Mutating a helical minibinder against phosphoglycolate phosphatase

The target was a phosphoglycolate phosphatase from Pseudomonadota, possibly a single domain of the full protein. The site was a patch of loops and helices where prolines and aromatic rings lay among charged side chains, several of them arginines.

Target sequence: MSNKAVFFDLDGTLIDTAPDLALSLNILLKKYNQPLVPYAITRNESSNGAKGLVSTGFKKTSDKLIKNFLDIYKTNICVNSRVFPSINNLLVNLNKRNIKWGIITNKPRKFTEPLLSSLDIKIPPDIVICGDDLEKRKPHPMPIIHAMKKLNLSNNNCVYVGDALRDIQAGNSARVKTIAVKYGYIKNTDNPSNWGADIIINRPFNIFDGIKKIGFL

Starting sequence of the 69-residue binder: MPRFPDLDPNDPDFREMLEQFRARAAVFLAADRDDNPDGPLSPDIIEELAEIALGLYKSYRRRKARRRA

The two are predicted to dock like this:
Amino acid sequence: MSNKAVFFDLDGTLIDTAPDLALSLNILLKKYNQPLVPYAITRNESSNGAKGLVSTGFKKTSDKLIKNFLDIYKTNICVNSRVFPSINNLLVNLNKRNIKWGIITNKPRKFTEPLLSSLDIKIPPDIVICGDDLEKRKPHPMPIIHAMKKLNLSNNNCVYVGDALRDIQAGNSARVKTIAVKYGYIKNTDNPSNWGADIIINRPFNIFDGIKKIGFL
Amino acid sequence: MPRFPDLDPNDPDFREMLEQFRARAAVFLAADRDDNPDGPLSPDIIEELAEIALGLYKSYRRRKARRRA
């Protein structure tokens, strides 16, 4: 039995979290009598942290606005967030093949835990590493290397799947195979073809075939 | 046959569910058009759209149940 794992980013890869980030930003904007931000804009900024999101709707950001945003998001953690389609079927297929899976996210643990508790994830992850768990986070390879050590894996037996340049950089630096997902939260000024991933896929449905195509299965 | 609850097209919660579906579906439809510019919708995209709709419907039902309680 080979010891293999697939690691995933959370936001924009496994979980469609942008609707609640956009909801939270629009609540903040209303509180300050500011124009609402169109969903398409907020969606594409959803992997870039609270400062990036607040900056889409306010001329100047501040620590107070960022804190207010995060307080609102904490109380709206899973109003409209959903597991992306096909993801639960993917996780079941990995489980049937005795392939471990884990989450490696820059999202802080205080948001990650209640989000995951609120979702219908059919197969629990073998490991969850949050943005504040280690000294370094993506694009540094430390979270991926830590996960491999915890699960007793070599880099040849791991794949990393993500929707941002930092995911592909972290995976490449850890010398694991990488899959970039185009359906995620990607800025209009960014091109996943330039990130150096081993495979690019368009929809969550295609992730399992992407894993097969890179020779992992 | 499965039962469907009473749906009120003027219910703001129902209309929000439809707007959430439209917003999420647009992303997946655009991806299908990039892969399939001239053909009918692929069966796989239809399954993905159905999954989105069912998830949103379950969330709508939970909200309605809480408000009735």

The binder initially met this surface with two helices. Helix 1 ran from the target's P19, Y39 and R43 toward N202 and R203, setting its own F28 against the target's F84, P85 and P204. Helix 2 lay along the target's R203, F205, P85 and S86. All structures and effects on binding described here came from computation, and only experiments could confirm them. Each variant was made from the running best and compared with it.

1. R24P put a proline into binder helix 1, replacing an arginine that formed a salt bridge with the target's D16, rested on P19 and hydrogen-bonded to the backbone of N80. Predicted binding was essentially unchanged, and the starting design remained the running best. The proline only grazed the target's R43, while binder V27 lost its contact with R43 and binder F28 gained one with target Y183. Since even a residue that tends to disturb helices could stand in for it, the arginine probably contributed less than its contacts suggested.

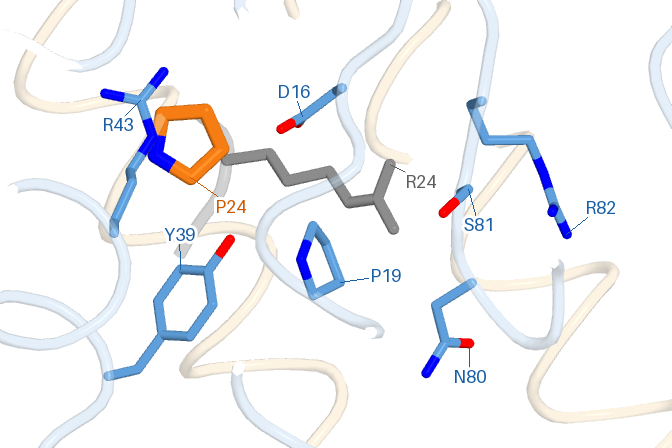
R24P near target D16, P19, R43 and N80, with the old side chain in gray, the new one in orange and target residues in blue. Here and below, any dashes link polar atoms that lie close in one sampled model; the text follows the consensus of the predictions, so the two can differ.

2. I45A shortened a helix 2 side chain that lay against the target's R203. The mutation made no appreciable difference to predicted binding and was not kept. Alanine hardly reached R203, but that arginine gained a hydrogen bond to the backbone of binder F28 and a salt bridge with binder D35, which may have offset the lost packing.

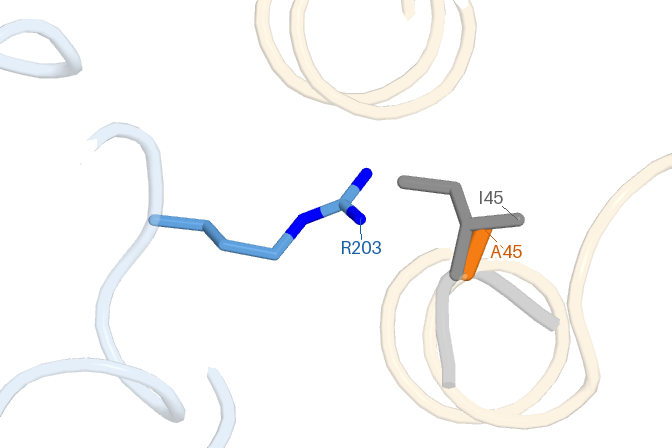
I45A beside the target's R203.

3. R63K exchanged one positive residue for another late in helix 2, where the arginine only brushed the target's N80. Modelled binding stayed about level, so the starting design was retained. The lysine made no lasting contact with the target, and a conservative change at the rim presumably had little to disturb.

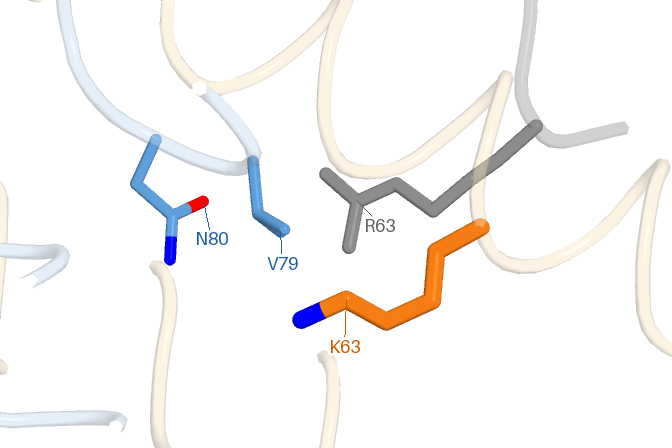
R63K with the target's V79 and N80.

4. A31L enlarged a helix 1 alanine that sat against the target's R203. It was predicted to improve binding greatly, and this variant became the running best. The leucine reached the target's K182, Y183 and N202. The likely explanation was that alanine had left room unfilled, and that a larger nonpolar side chain could cover the tyrosine ring and the hydrocarbon portion of the lysine while still suiting a helix.

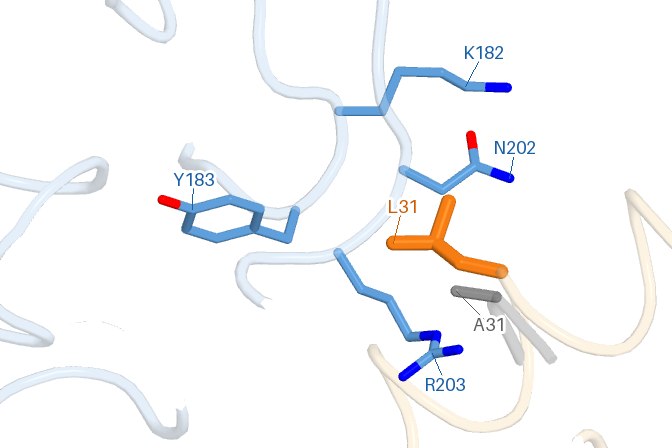
A31L among target residues K182, Y183, N202 and R203.

5. S42Q lengthened a residue in the loop between the binder's two interface helices, where serine had only a glancing contact with the target's R203. The mutation was predicted to impair binding and was dropped. Glutamine engaged R203 no more than serine had, so the contacts did not explain the loss.

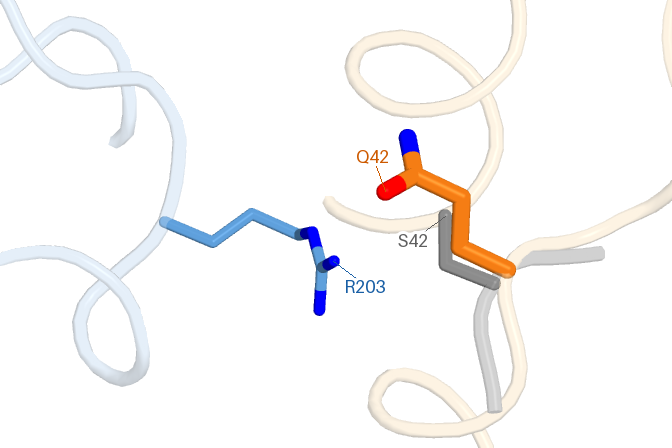
S42Q and the target's R203.

6. E48N replaced a helix 2 glutamate that lay against the target's P85 and F205, hydrogen-bonded to S86 and the F205 backbone, and formed a salt bridge with R203. Predicted binding was severely impaired, and E48 stayed. Asparagine kept only the P85 contact, and the binder shifted on the target. Binder F28 came away from P85 and R203, and new contacts elsewhere, including a salt bridge from binder D35 to R203, did not compensate. Glutamate probably had both the reach and the charge to satisfy several partners at once, which the shorter, neutral amide lacked.

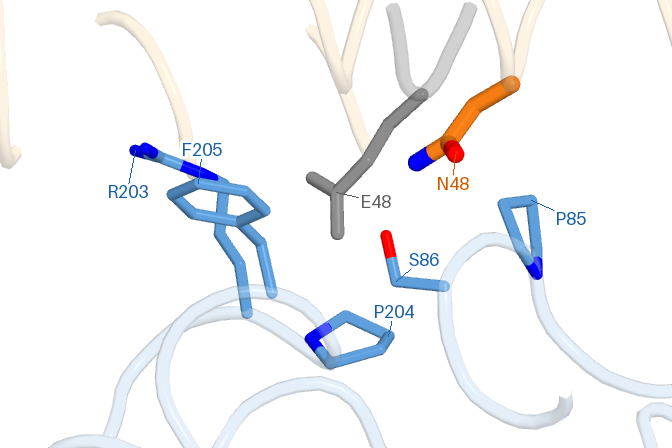
E48N with target residues P85, S86, R203 and F205.

7. V27W placed a large aromatic ring on helix 1, where valine had leaned on the target's R43. This was predicted to impair binding, so the valine was retained. Tryptophan touched the target's A40 as well as R43, while a hydrogen bond between binder R63 and target N80 disappeared. The ring may have been too bulky to let the binder settle as before, although the contacts alone did not establish that.

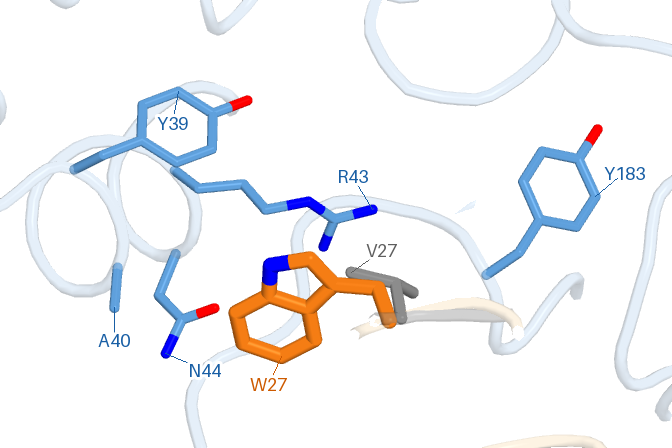
V27W near the target's Y39, A40, R43 and Y183.

8. D44F substituted phenylalanine for a helix 2 aspartate that paired with the target's R203 and rested against F205. A large impairment of binding was predicted, and the variant was set aside. The new ring still met F205, but the salt bridge was gone. Binder F28 and I45 also lost their packing against R203, and binder E48 lost its hydrogen bond to target S86, though binder D32 gained a contact with R203. The aspartate may have held that arginine where its neighbors could use it.

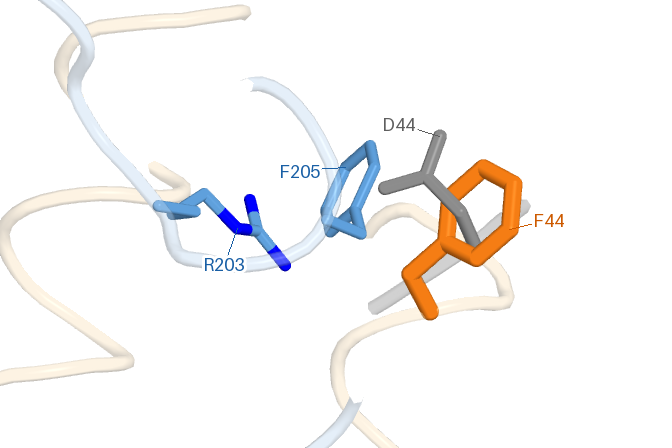
D44F beside the target's R203 and F205.

9. R24E reversed the charge of the helix 1 arginine that contacted the target's D16, P19 and N80 backbone. The reversal was predicted to improve binding, and it joined A31L in the running best. The glutamate lay against the target's R43 and formed a salt bridge with it, apparently outweighing its closeness to the negatively charged D16. Nearby, binder E19 gained packing and a backbone hydrogen bond with target Y39, and binder Q20 met target P19, so better seating of helix 1 may also have helped. The hydrogen bond from binder R63 to target N80 was lost here too, suggesting that it was dispensable.

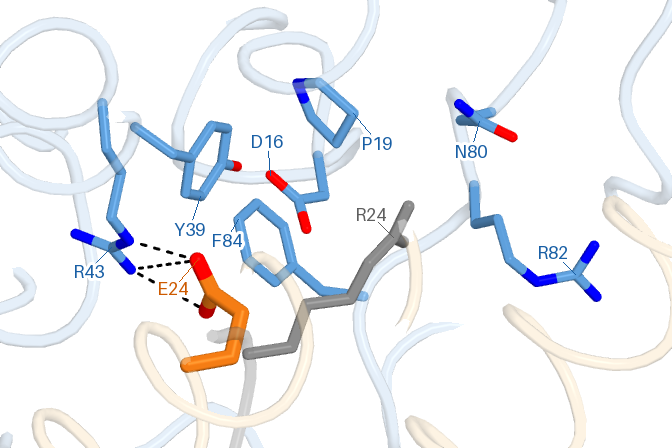
R24E with target residues D16, P19, Y39, R43 and N80.

10. G55N added a side chain in helix 2, where glycine had scarcely met the target's R82. Binding was predicted to be impaired, and the glycine stayed. Asparagine pressed against R82, while binder V27 lost contact with target R43. The added bulk may have nudged the binder, but this was uncertain, since the same V27 contact had been lost in the first variant without a net cost.

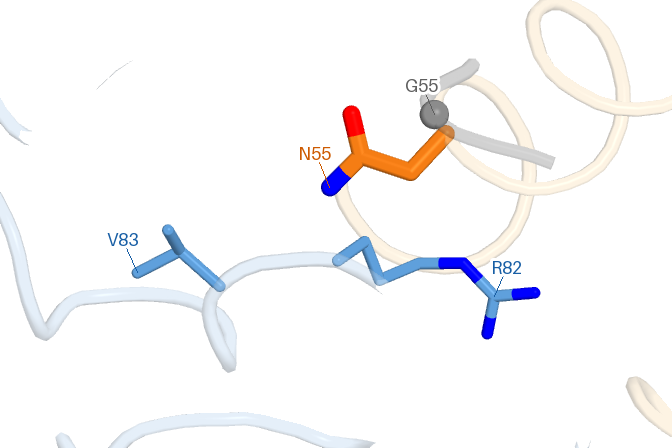
G55N next to the target's R82 and V83.

11. E19D removed one methylene from a helix 1 glutamate that lay on the target's Y39 and hydrogen-bonded to its backbone. The variant was predicted to bind about as well as the running best and was not adopted. Aspartate made only marginal contact with Y39, which suggested that the glutamate's interactions there added little.

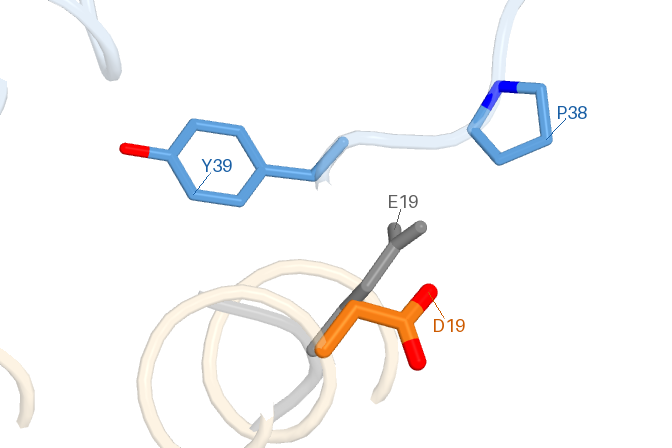
E19D alongside the target's P38 and Y39.

12. D32A took the charge from a helix 1 residue that formed a salt bridge with the target's R203. Predicted binding hardly moved, and D32 was retained. Alanine still touched R203, and binder D35 gained a salt bridge with it along with packing against target N202. Meanwhile, the backbone of binder L31 lost its hydrogen bond to N202, and binder D34 lost its salt bridge to target K182. The acidic residues on this stretch seemed able to cover for one another.

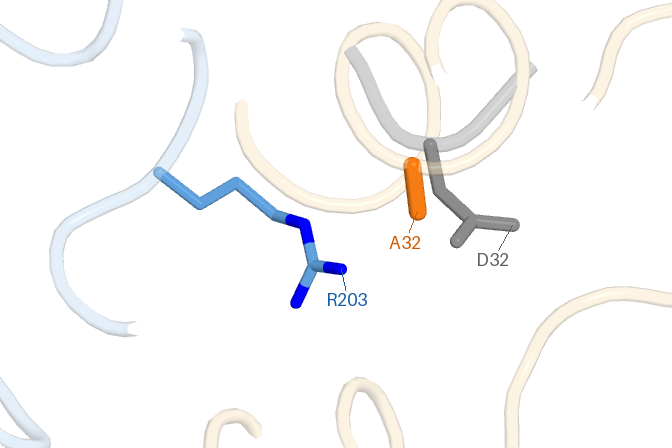
D32A next to the target's R203.

13. D44F was made in the design that now carried R24E, where the aspartate still formed a salt bridge with the target's R203 and touched F205. It was again predicted to impair binding severely and was discarded. This time the binder could not be placed reliably on the target, so there were no new contacts to interpret. The result supported the inference that an aromatic partner for F205 was no substitute for an acidic partner for R203.

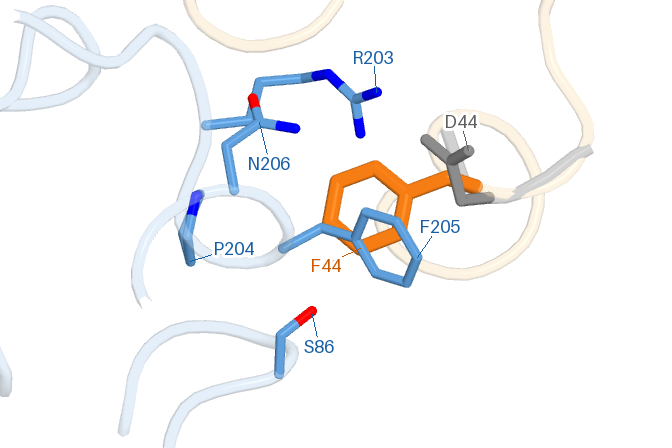
D44F laid onto the earlier design's pose, with target S86, R203, P204, F205 and N206.

14. F28E put a carboxylate in place of the helix 1 ring that nestled among the target's P85, Y183, R203 and P204. The prediction was for greatly impaired binding, so F28 stayed. No dependable arrangement of the complex emerged. Two prolines and a tyrosine offered a largely nonpolar surface, and glutamate would probably have lost the ring's packing and been costly to bury, even with an arginine close by.

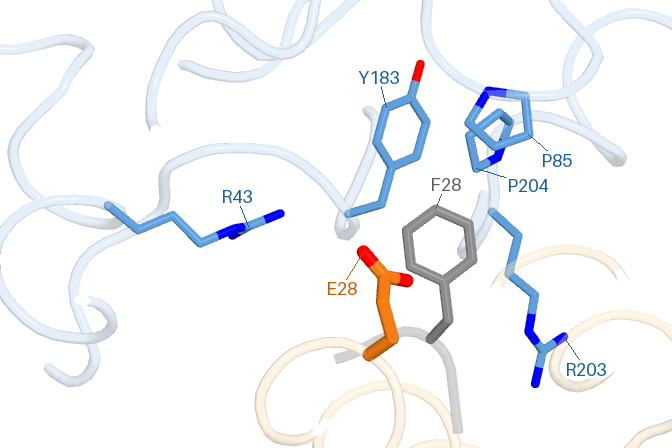
F28E among the target's P85, Y183, R203 and P204.

15. Q20I introduced a branched hydrocarbon in helix 1, where glutamine had rested on the target's P19 and Y39. This mutation was predicted to improve binding and was carried into the running best. Isoleucine kept both contacts and added target N80. Binder E16 also gained a hydrogen bond to N80, and binder V27 reached target Y183. Glutamine had made no hydrogen bond to the target, so a nonpolar side chain was probably a better match for the proline and tyrosine rings.

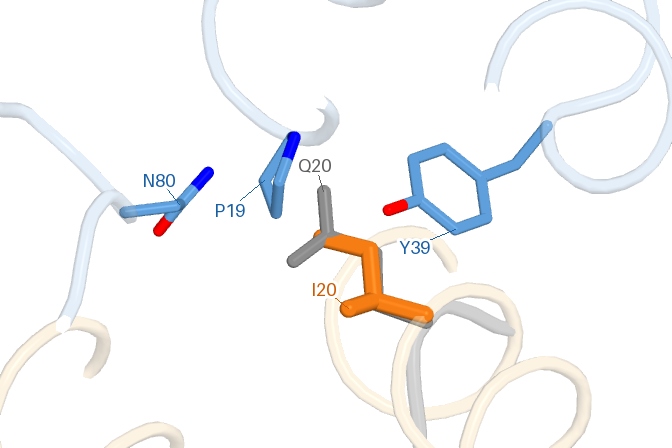
Q20I with target residues P19, Y39 and N80.

16. E24P replaced the helix 1 glutamate that lay near the target's D16 and formed both packing and a salt bridge with R43. Proline was predicted to impair binding, and the glutamate was kept. The new residue only skimmed D16 and R43, binder E19 lost its hydrogen bond to the target's Y39 backbone, and binder L31 lost contact with target R203. Proline had earlier matched arginine here but now fell short of glutamate, consistent with a benefit from pairing with R43 that neither of the others supplied.

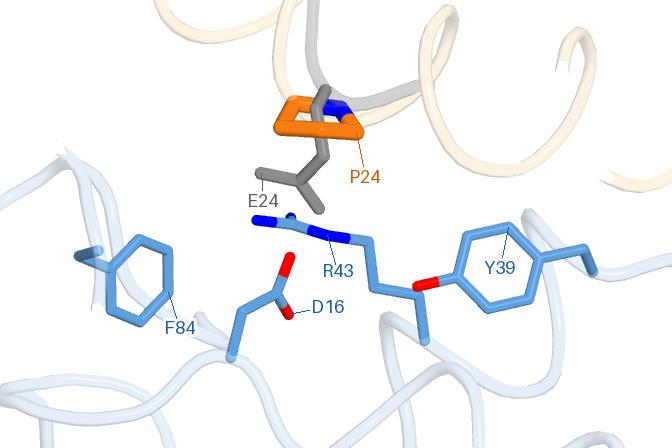
E24P near the target's D16, Y39, R43 and F84.

The best design overall was variant 15, which carried Q20I, R24E and A31L. Together these mutations were predicted to improve binding greatly over the start, and the interface was modelled with confidence.

Final sequence: MPRFPDLDPNDPDFREMLEIFRAEAAVFLALDRDDNPDGPLSPDIIEELAEIALGLYKSYRRRKARRRA

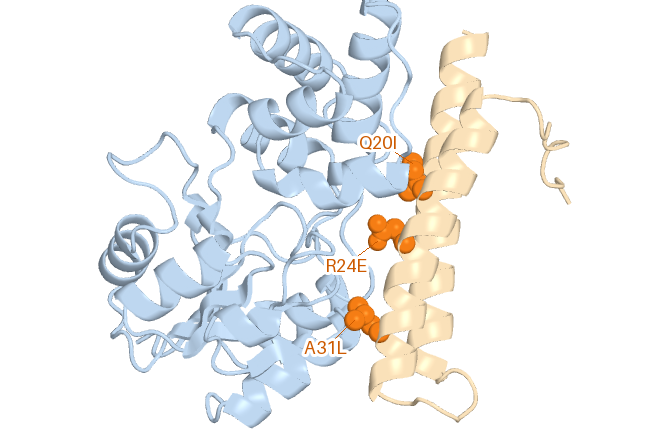
The final complex, with the target in pale blue, the binder in pale orange and the side chains changed by Q20I, R24E and A31L as orange spheres.

Against this target, the predictions favored nonpolar side chains at three places on binder helix 1: isoleucine at 20 against the target's P19 and Y39, phenylalanine at 28 among P85, Y183, R203 and P204, and leucine at 31 against K182, Y183 and N202. They also favored acidic residues facing two target arginines, with glutamate at binder position 24 for R43, and aspartate at 44 and glutamate at 48 for R203. The last of these also reached the target's S86 and the F205 backbone.

The changes most clearly to avoid were a negative charge at binder position 28, an aromatic ring at 44 and a short neutral amide at 48. The predictions also went against proline in place of E24 and the larger residues tried at 27, 42 and 55, so added bulk did not help everywhere, even when it made more contact. Binder positions 19, 32, 45 and 63 each tolerated the one substitution tried, with no predicted gain in binding.